Target, Immunity protein 22 of a polymorphic toxin system from an unclassified Streptomyces: MGYYPSAWLAYGVQIPDTSSDQLEDALGTLDGQRGDQADHVGYLHAGRYDDEDSYLVTQATEAEIGSSVVVAPNRATAEQYADWDHNLAAAARALGMTDPIEPSWLLIAHVA

Starting antibody Fv, each chain numbered sequentially: VH: QVQLQESGPGLVKPSETLSLTCTVSGFSISINSWHWVRQAPGKGLEWLGVILAGGNTRYNTPFTSRLTISVDTSKNQFSLKLSSVTAADTAVYYCARDYLRYFDHWGQGTLVTVSS VL: EIVLTQSPDFQSVTPKEKVTITCRASQSVKHYLHWYQQKPDQSPKLLIKHVKSLASGIPSRFSGSGSGTDFTLTINSLEAEDAATYYCQQGFIGPFTFGQGTKLEIK

Predicted complex (target, then binder):
Amino acid sequence: MGYYPSAWLAYGVQIPDTSSDQLEDALGTLDGQRGDQADHVGYLHAGRYDDEDSYLVTQATEAEIGSSVVVAPNRATAEQYADWDHNLAAAARALGMTDPIEPSWLLIAHVA
Amino acid sequence: QVQLQESGPGLVKPSETLSLTCTVSGFSISINSWHWVRQAPGKGLEWLGVILAGGNTRYNTPFTSRLTISVDTSKNQFSLKLSSVTAADTAVYYCARDYLRYFDHWGQGTLVTVSS
Amino acid sequence: EIVLTQSPDFQSVTPKEKVTITCRASQSVKHYLHWYQQKPDQSPKLLIKHVKSLASGIPSRFSGSGSGTDFTLTINSLEAEDAATYYCQQGFIGPFTFGQGTKLEIK
Repeated sequence: MGYYPSAWLAYGVQIPDTSSDQLEDALGTLDGQRGDQADHVGYLHAGRYDDEDSYLVTQATEAEIGSSVVVAPNRATAEQYADWDHNLAAAARALGMTDPIEPSWLLIAHVA
Repeated sequence: QVQLQESGPGLVKPSETLSLTCTVSGFSISINSWHWVRQAPGKGLEWLGVILAGGNTRYNTPFTSRLTISVDTSKNQFSLKLSSVTAADTAVYYCARDYLRYFDHWGQGTLVTVSS
Repeated sequence: EIVLTQSPDFQSVTPKEKVTITCRASQSVKHYLHWYQQKPDQSPKLLIKHVKSLASGIPSRFSGSGSGTDFTLTINSLEAEDAATYYCQQGFIGPFTFGQGTKLEIK
């Protein structure tokens, strides 16, 4: 069974459709990301089955059917946001993106 | 910065309940999913189960009748209880944090010996 | 459950040589294939995530490759400190599973 119905709460940015191979290549070139390993950049493919969108993320929480995730006002410190924004910008540049990114908390509906 | 530390008795008698706690510091336990993994002496890693953000649990099939994973958000801790233990449950027990389906942080591990 | 089979189980290696360890999955795990290093009496440490992305602080002599069902961990110039057991792990479908491990020793 390969289905994982869920919702993601993630800090990051939606990017153009990008293959996992391209993402792995770009993220594999990153050196010296800021913060703890949990603050480093990853990616998600999420959305509709067979029509997923691509995202760069630093924090990602998966909520399954029948559960909830609390979204607290003090979810991260100013230092964490600065580290996350720095790391996300570096990842976007490694993918060849030239426009500034504006990361935010995203709620992503997902059906695998 | 993020640290996980297992604690609990190192010796448990057969038929009793193994009980361990993982204390998380530097990160809120309510954000991610948290796993227990064990390793019998000289053997490989065995995934036991997970407590997801939101509180749902998933257990590896052999353990569904004996394993309980719970969370105490006020103490930033999650726990493992394994009932009816035998010598086969002797292992180092690790807690671990899930990020994007990989384990980015592990506790130091605690050896639990099941012996009379 | 997805079975991960590593090869070899054990390898005795000479410093500065190239080492290759393989992990084969019983079905596709897409990019959800990760590698851990475990030294004696220590907890596992994340080495590579999502096939080829190095974890923080991991030297560039480590690399990963592969896709779908066949994956490879490479150490391009082995150092004495790399003597350890290496595990692959899949995070595509629960239950998460590990390979049986590959132990590297220095000659």

All structures and binding outcomes here were computed, not measured in an assay.

Round 1 paired heavy-chain F27Y with light-chain I93V. The old residues only grazed target Q59 and M1, respectively. Predicted affinity increased, and this design became the incumbent. In a shifted pose, Y27 rested against target A38 and hydrogen-bonded to Q59, while V93 made no steady contact. The added hydroxyl may explain the gain, though the edits were not separated.

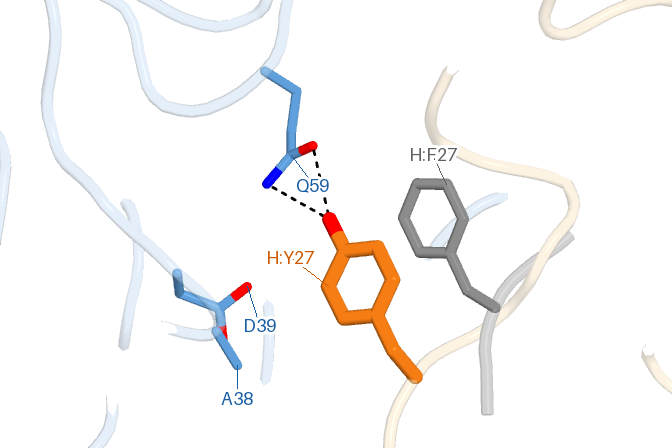
Heavy-chain F27Y, with the old side chain gray, the new one orange, and target A38, D39 and Q59 blue. These views use one predicted model apiece and draw its polar contacts as dashes; some don't hold up in repeat predictions, and the text doesn't count them.

Round 2 tried heavy-chain N56Q and light-chain K30R. N56 had touched target S67 and hydrogen-bonded to the S68 backbone; K30 had a salt bridge to target E52. Predicted affinity was about the same, so the incumbent stayed. Q56 lost the hydrogen bond but touched both serines, and R30 kept the bridge, suggesting largely interchangeable chemistry.

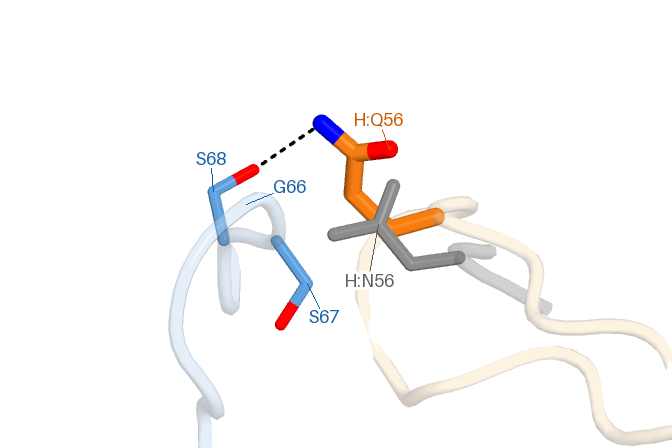
Heavy-chain N56Q beside target G66, S67 and S68.

Round 3 made heavy-chain R97S and Y99V in CDR-H3. R97 had hydrogen-bonded to the target backbone at A38, and Y99 at H40 and T58. By the model, this design was far less likely to bind. No reliable pose emerged, perhaps because the shorter side chains could not reach those partners.

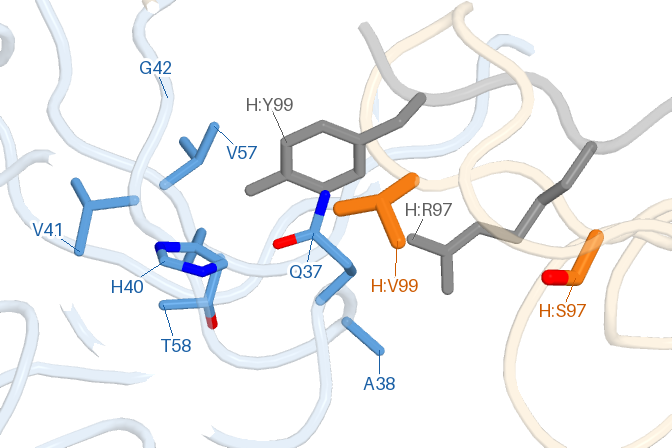
Heavy-chain R97S and Y99V near target A38, H40 and T58.

Round 4 combined heavy-chain I31L, G54N and L100V with light-chain S56L. I31 had contacted target Q59, and L100 target G42 and V57; G54 and S56 merely brushed target V70 and Q37. Predicted affinity decreased sharply. The complex could not be placed with confidence, so an underfilled hydrophobic contact at V100 is only one possible cause.

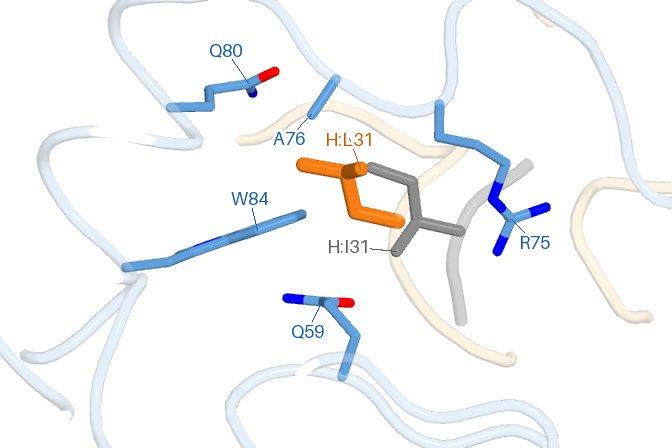
Heavy-chain I31L near target Q59 and R75.

Round 5 introduced heavy-chain Y99H, at the tyrosine bonded to target H40 and T58, and light-chain K49N, at a framework lysine salt-bridged to target D31. Binding became much less likely, by the model. There was no dependable pose, but histidine's shorter reach or the missing charge could have mattered.

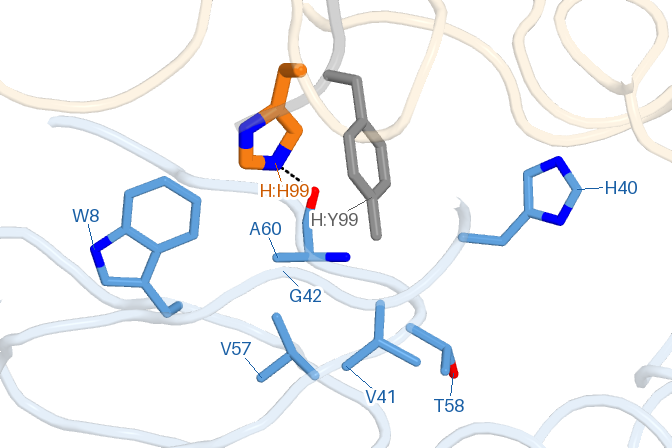
Heavy-chain Y99H among target H40, V57 and T58.

Round 6 made heavy-chain L52F and light-chain K52R. The leucine had skimmed target E62, and the lysine formed salt bridges with target D21 and D25. The modelled interface improved, giving a new incumbent. The pose shifted, with F52 against target Y4 and E64. R52 kept the bridge to target D25, touched E24 and hydrogen-bonded to the D21 backbone. Both the broader ring and arginine's extra hydrogen-bond donors plausibly helped.

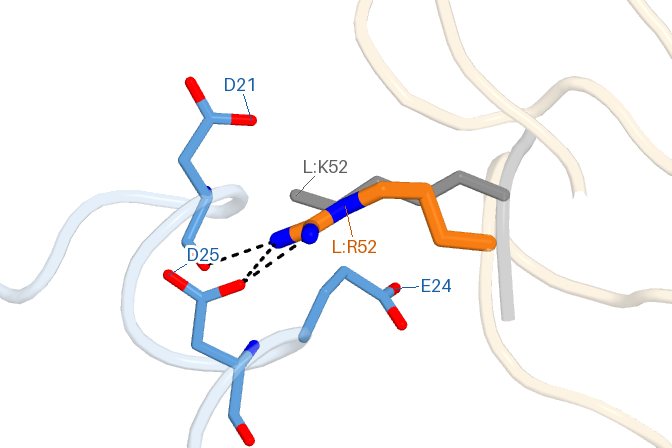
Light-chain K52R beside target D21, E24 and D25.

Round 7 combined heavy-chain Y99I and L100Y with light-chain K49Q and S53F. Y99 had bonded to target T58, and L100 nestled among target W8, G42, L44 and V57. S53 hydrogen-bonded to target E24, which K49 only grazed. Predicted affinity decreased steeply. No trustworthy pose remained, possibly because the reshaped CDR-H3 no longer fitted the target's strands.

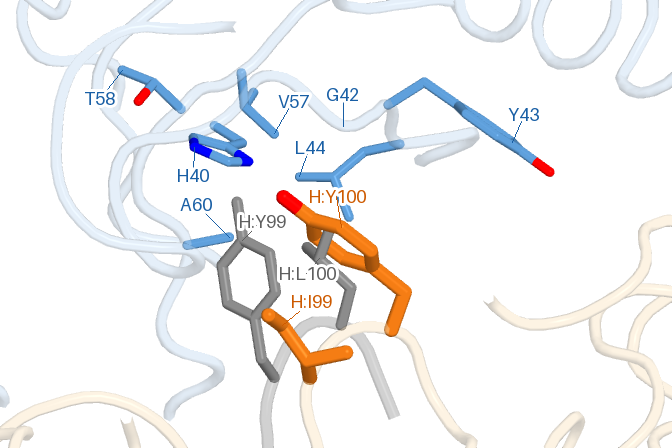
Heavy-chain Y99I and L100Y near target L44, V57 and T58.

Round 8 tried heavy-chain N32Y and light-chain H50L. N32 had scarcely reached target A60, while H50 lay against target Y43. The modelled interface deteriorated badly. L50 still met Y43, and Y32 reached target A38 and Q59, but heavy-chain Y99 lost its packing against target T58 and heavy-chain D98 approached the like-charged target E62. Those disturbances may have outweighed the new contacts.

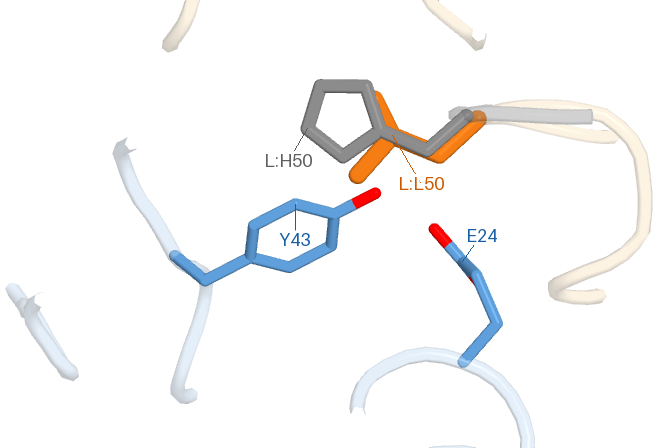
Light-chain H50L beside target E24 and Y43.

Round 9 paired heavy-chain I31L with light-chain K49R. I31 had touched target Q59 and hydrogen-bonded through its backbone to T61; K49 brushed target E24 and Q37. Predicted affinity held about level, and the incumbent remained. L31 kept the same contacts and R49 stayed peripheral, which probably explains the tolerance.

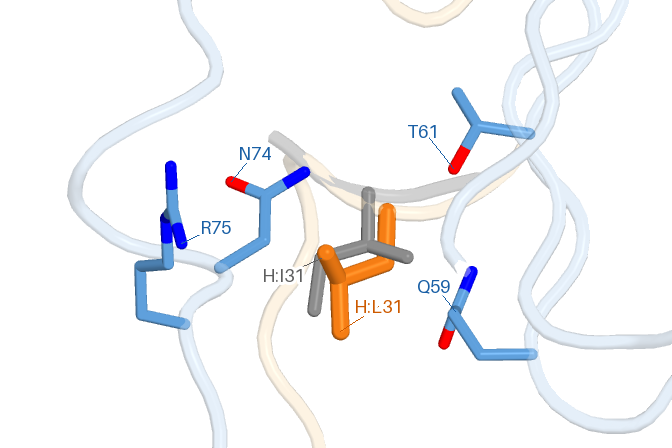
Heavy-chain I31L with target Q59, T61, N74 and R75.

Round 10 made heavy-chain Y27K, A53K, N56S and L100Y. Y27 and A53 had only glancing contacts, whereas N56 hydrogen-bonded to target E64 and I65, and L100 occupied the patch around target V57. By the model, the design was far less likely to bind. As in round 7, no convincing pose emerged, casting suspicion on the bulk of the shared Y100 without isolating it.

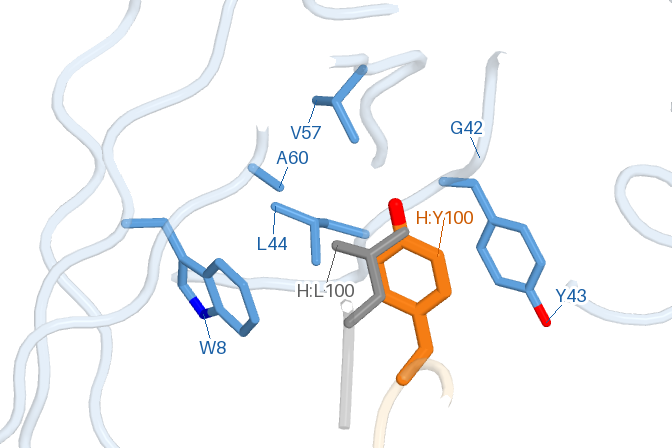
Heavy-chain L100Y among target W8, G42, L44 and V57.

Round 11 joined heavy-chain I31L, beside target Q59 and T61, to light-chain F92Y, where phenylalanine had no steady partner. The modelled interface was about as good as the incumbent's, and neither edit was kept. L31 again preserved its contacts, while Y92 only skimmed target Y49 and A112, apparently adding little.

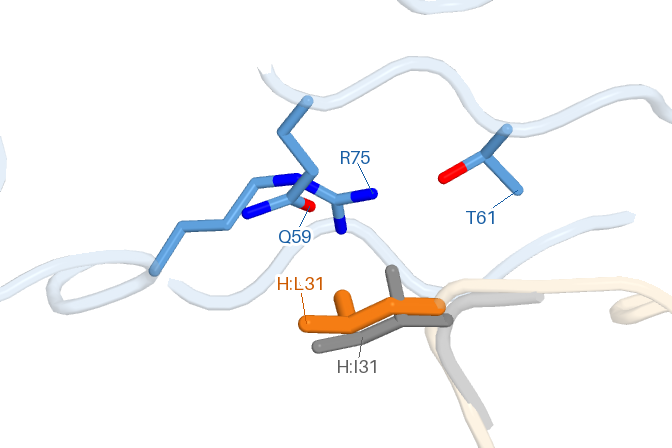
Heavy-chain I31L beside target Q59, T61 and R75.

Round 12 introduced heavy-chain R97M and light-chain H31M. R97 now only grazed target A38, but H31 sat against target S20, Y43 and H45. Predicted affinity decreased greatly. Without a reliable pose the cause is uncertain, though flexible methionine may be a poor substitute for a polar ring among those neighbours.

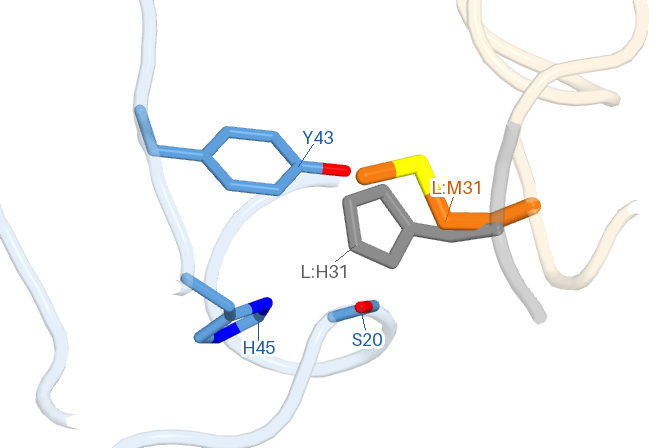
Light-chain H31M with target S20, Y43 and H45.

Round 13 combined heavy-chain F52K and N56T with light-chain K30H and S53R. F52 had contacted target Y4 and E64, and N56 target E64 and I65; K30 brushed target E52, and S53 bonded to target E24. The modelled interface deteriorated severely. Yet salt bridges formed, from K52 to target E64 and from R53 to target E24 and D31. Lost aromatic packing and a shifted pose may have cost more than the charge pairs returned.

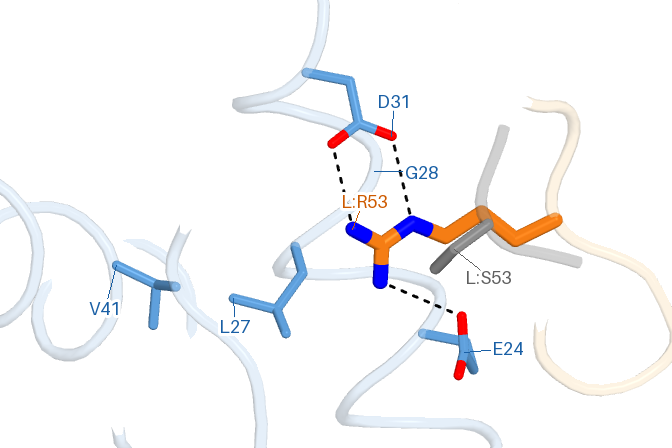
Light-chain S53R near target E24, L27 and D31.

Round 14 made heavy-chain I31L and D104M with light-chain A55E and F96W. I31 had contacted target Q59 and T61, A55 grazed target Q37, and the others lacked steady partners. Predicted affinity increased, and this design became the incumbent. M104 settled against target A38 and H40, and W96 against target Y4; L31 kept its contacts and E55 had no lasting one. Added packing and the removal of D104's charge near an acidic target are plausible contributors.

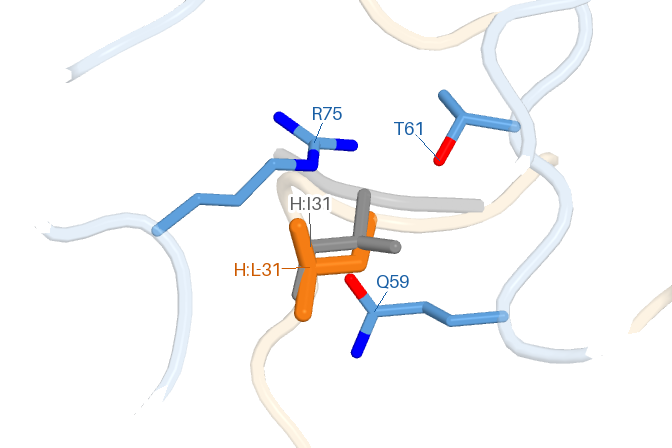
Heavy-chain I31L near target Q59, T61 and R75.

Round 15 tried heavy-chain R101H and light-chain R52K. R101 had touched target W8 and formed a salt bridge with E62, while R52 bridged to target D21 and D25. By the model, binding became much less likely. H101 kept W8 but offered E62 only a hydrogen bond, and K52 lost D21, suggesting that arginine suited at least one of these acidic sites better.

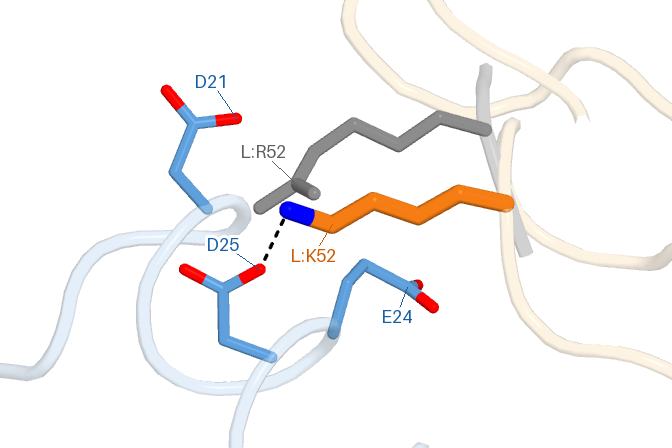
Light-chain R52K beside target D21, E24 and D25.

Round 16 paired heavy-chain N56R with light-chain H50K. N56 had hydrogen-bonded to the target's I65 backbone, and H50 to target E24 and Y43. Predicted affinity decreased sharply. Both replacements kept their packing, but those bonds gave way to one from K50 to the Y43 backbone. Hydrogen-bond geometry may have mattered more than added positive charge.

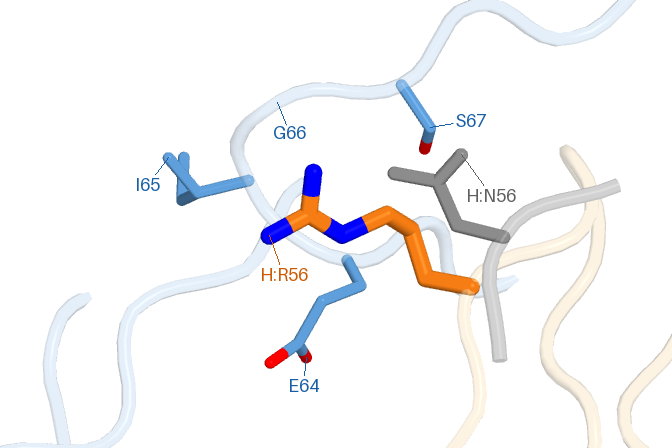
Heavy-chain N56R along target E64, I65, G66 and S67.

Round 17 made heavy-chain N32S and F52N. N32 had brushed target A60, and F52 lay across target E62 and E64. The modelled interface deteriorated greatly. The pose shifted, with N52 bonding to the target's S68 backbone and S32 grazing target T61. As in round 13, losing the ring may have unseated CDR-H2.

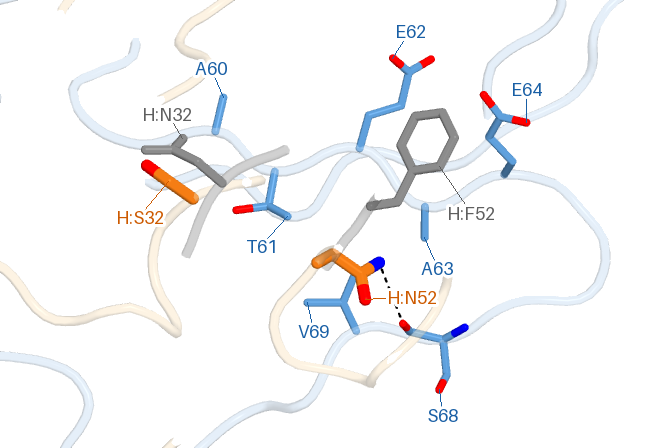
Heavy-chain N32S and F52N near target T61, E62, E64 and S68.

The best design came from round 14 and was far more likely to bind than the start, by the model. It carried heavy-chain F27Y, I31L, L52F and D104M, plus light-chain K52R, A55E, I93V and F96W.

Its sequence: VH: QVQLQESGPGLVKPSETLSLTCTVSGYSISLNSWHWVRQAPGKGLEWLGVIFAGGNTRYNTPFTSRLTISVDTSKNQFSLKLSSVTAADTAVYYCARDYLRYFMHWGQGTLVTVSS VL: EIVLTQSPDFQSVTPKEKVTITCRASQSVKHYLHWYQQKPDQSPKLLIKHVRSLESGIPSRFSGSGSGTDFTLTINSLEAEDAATYYCQQGFVGPWTFGQGTKLEIK

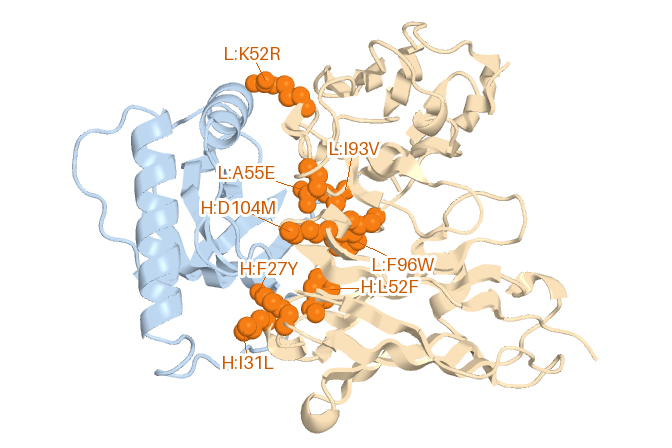
The final complex, with the target pale blue, the binder pale orange and side chains that differ from the start as orange spheres.

Because edits always came in groups, preferences at single positions remain inferences. The predictions favor a heavy-chain CDR-H3 with Y99 reaching the target backbone, a leucine-sized hydrophobe at 100 against target L44 and V57, and R101 paired with target E62. Around that core, they favor heavy-chain Y27, R97 and M104 near target A38, an aromatic ring at heavy-chain 52, and an amide at 56. On the light chain, they favor histidines at 31 and 50 around target Y43, arginine at 52 facing the acidic helix, and tryptophan at 96 against target Y4.

The predictions disfavor resizing heavy-chain 99 or 100, replacing the contacting rings with non-aromatic side chains, and adding positive charge simply because the target is acidic. Charge appears most useful where the existing packing and hydrogen bonds survive.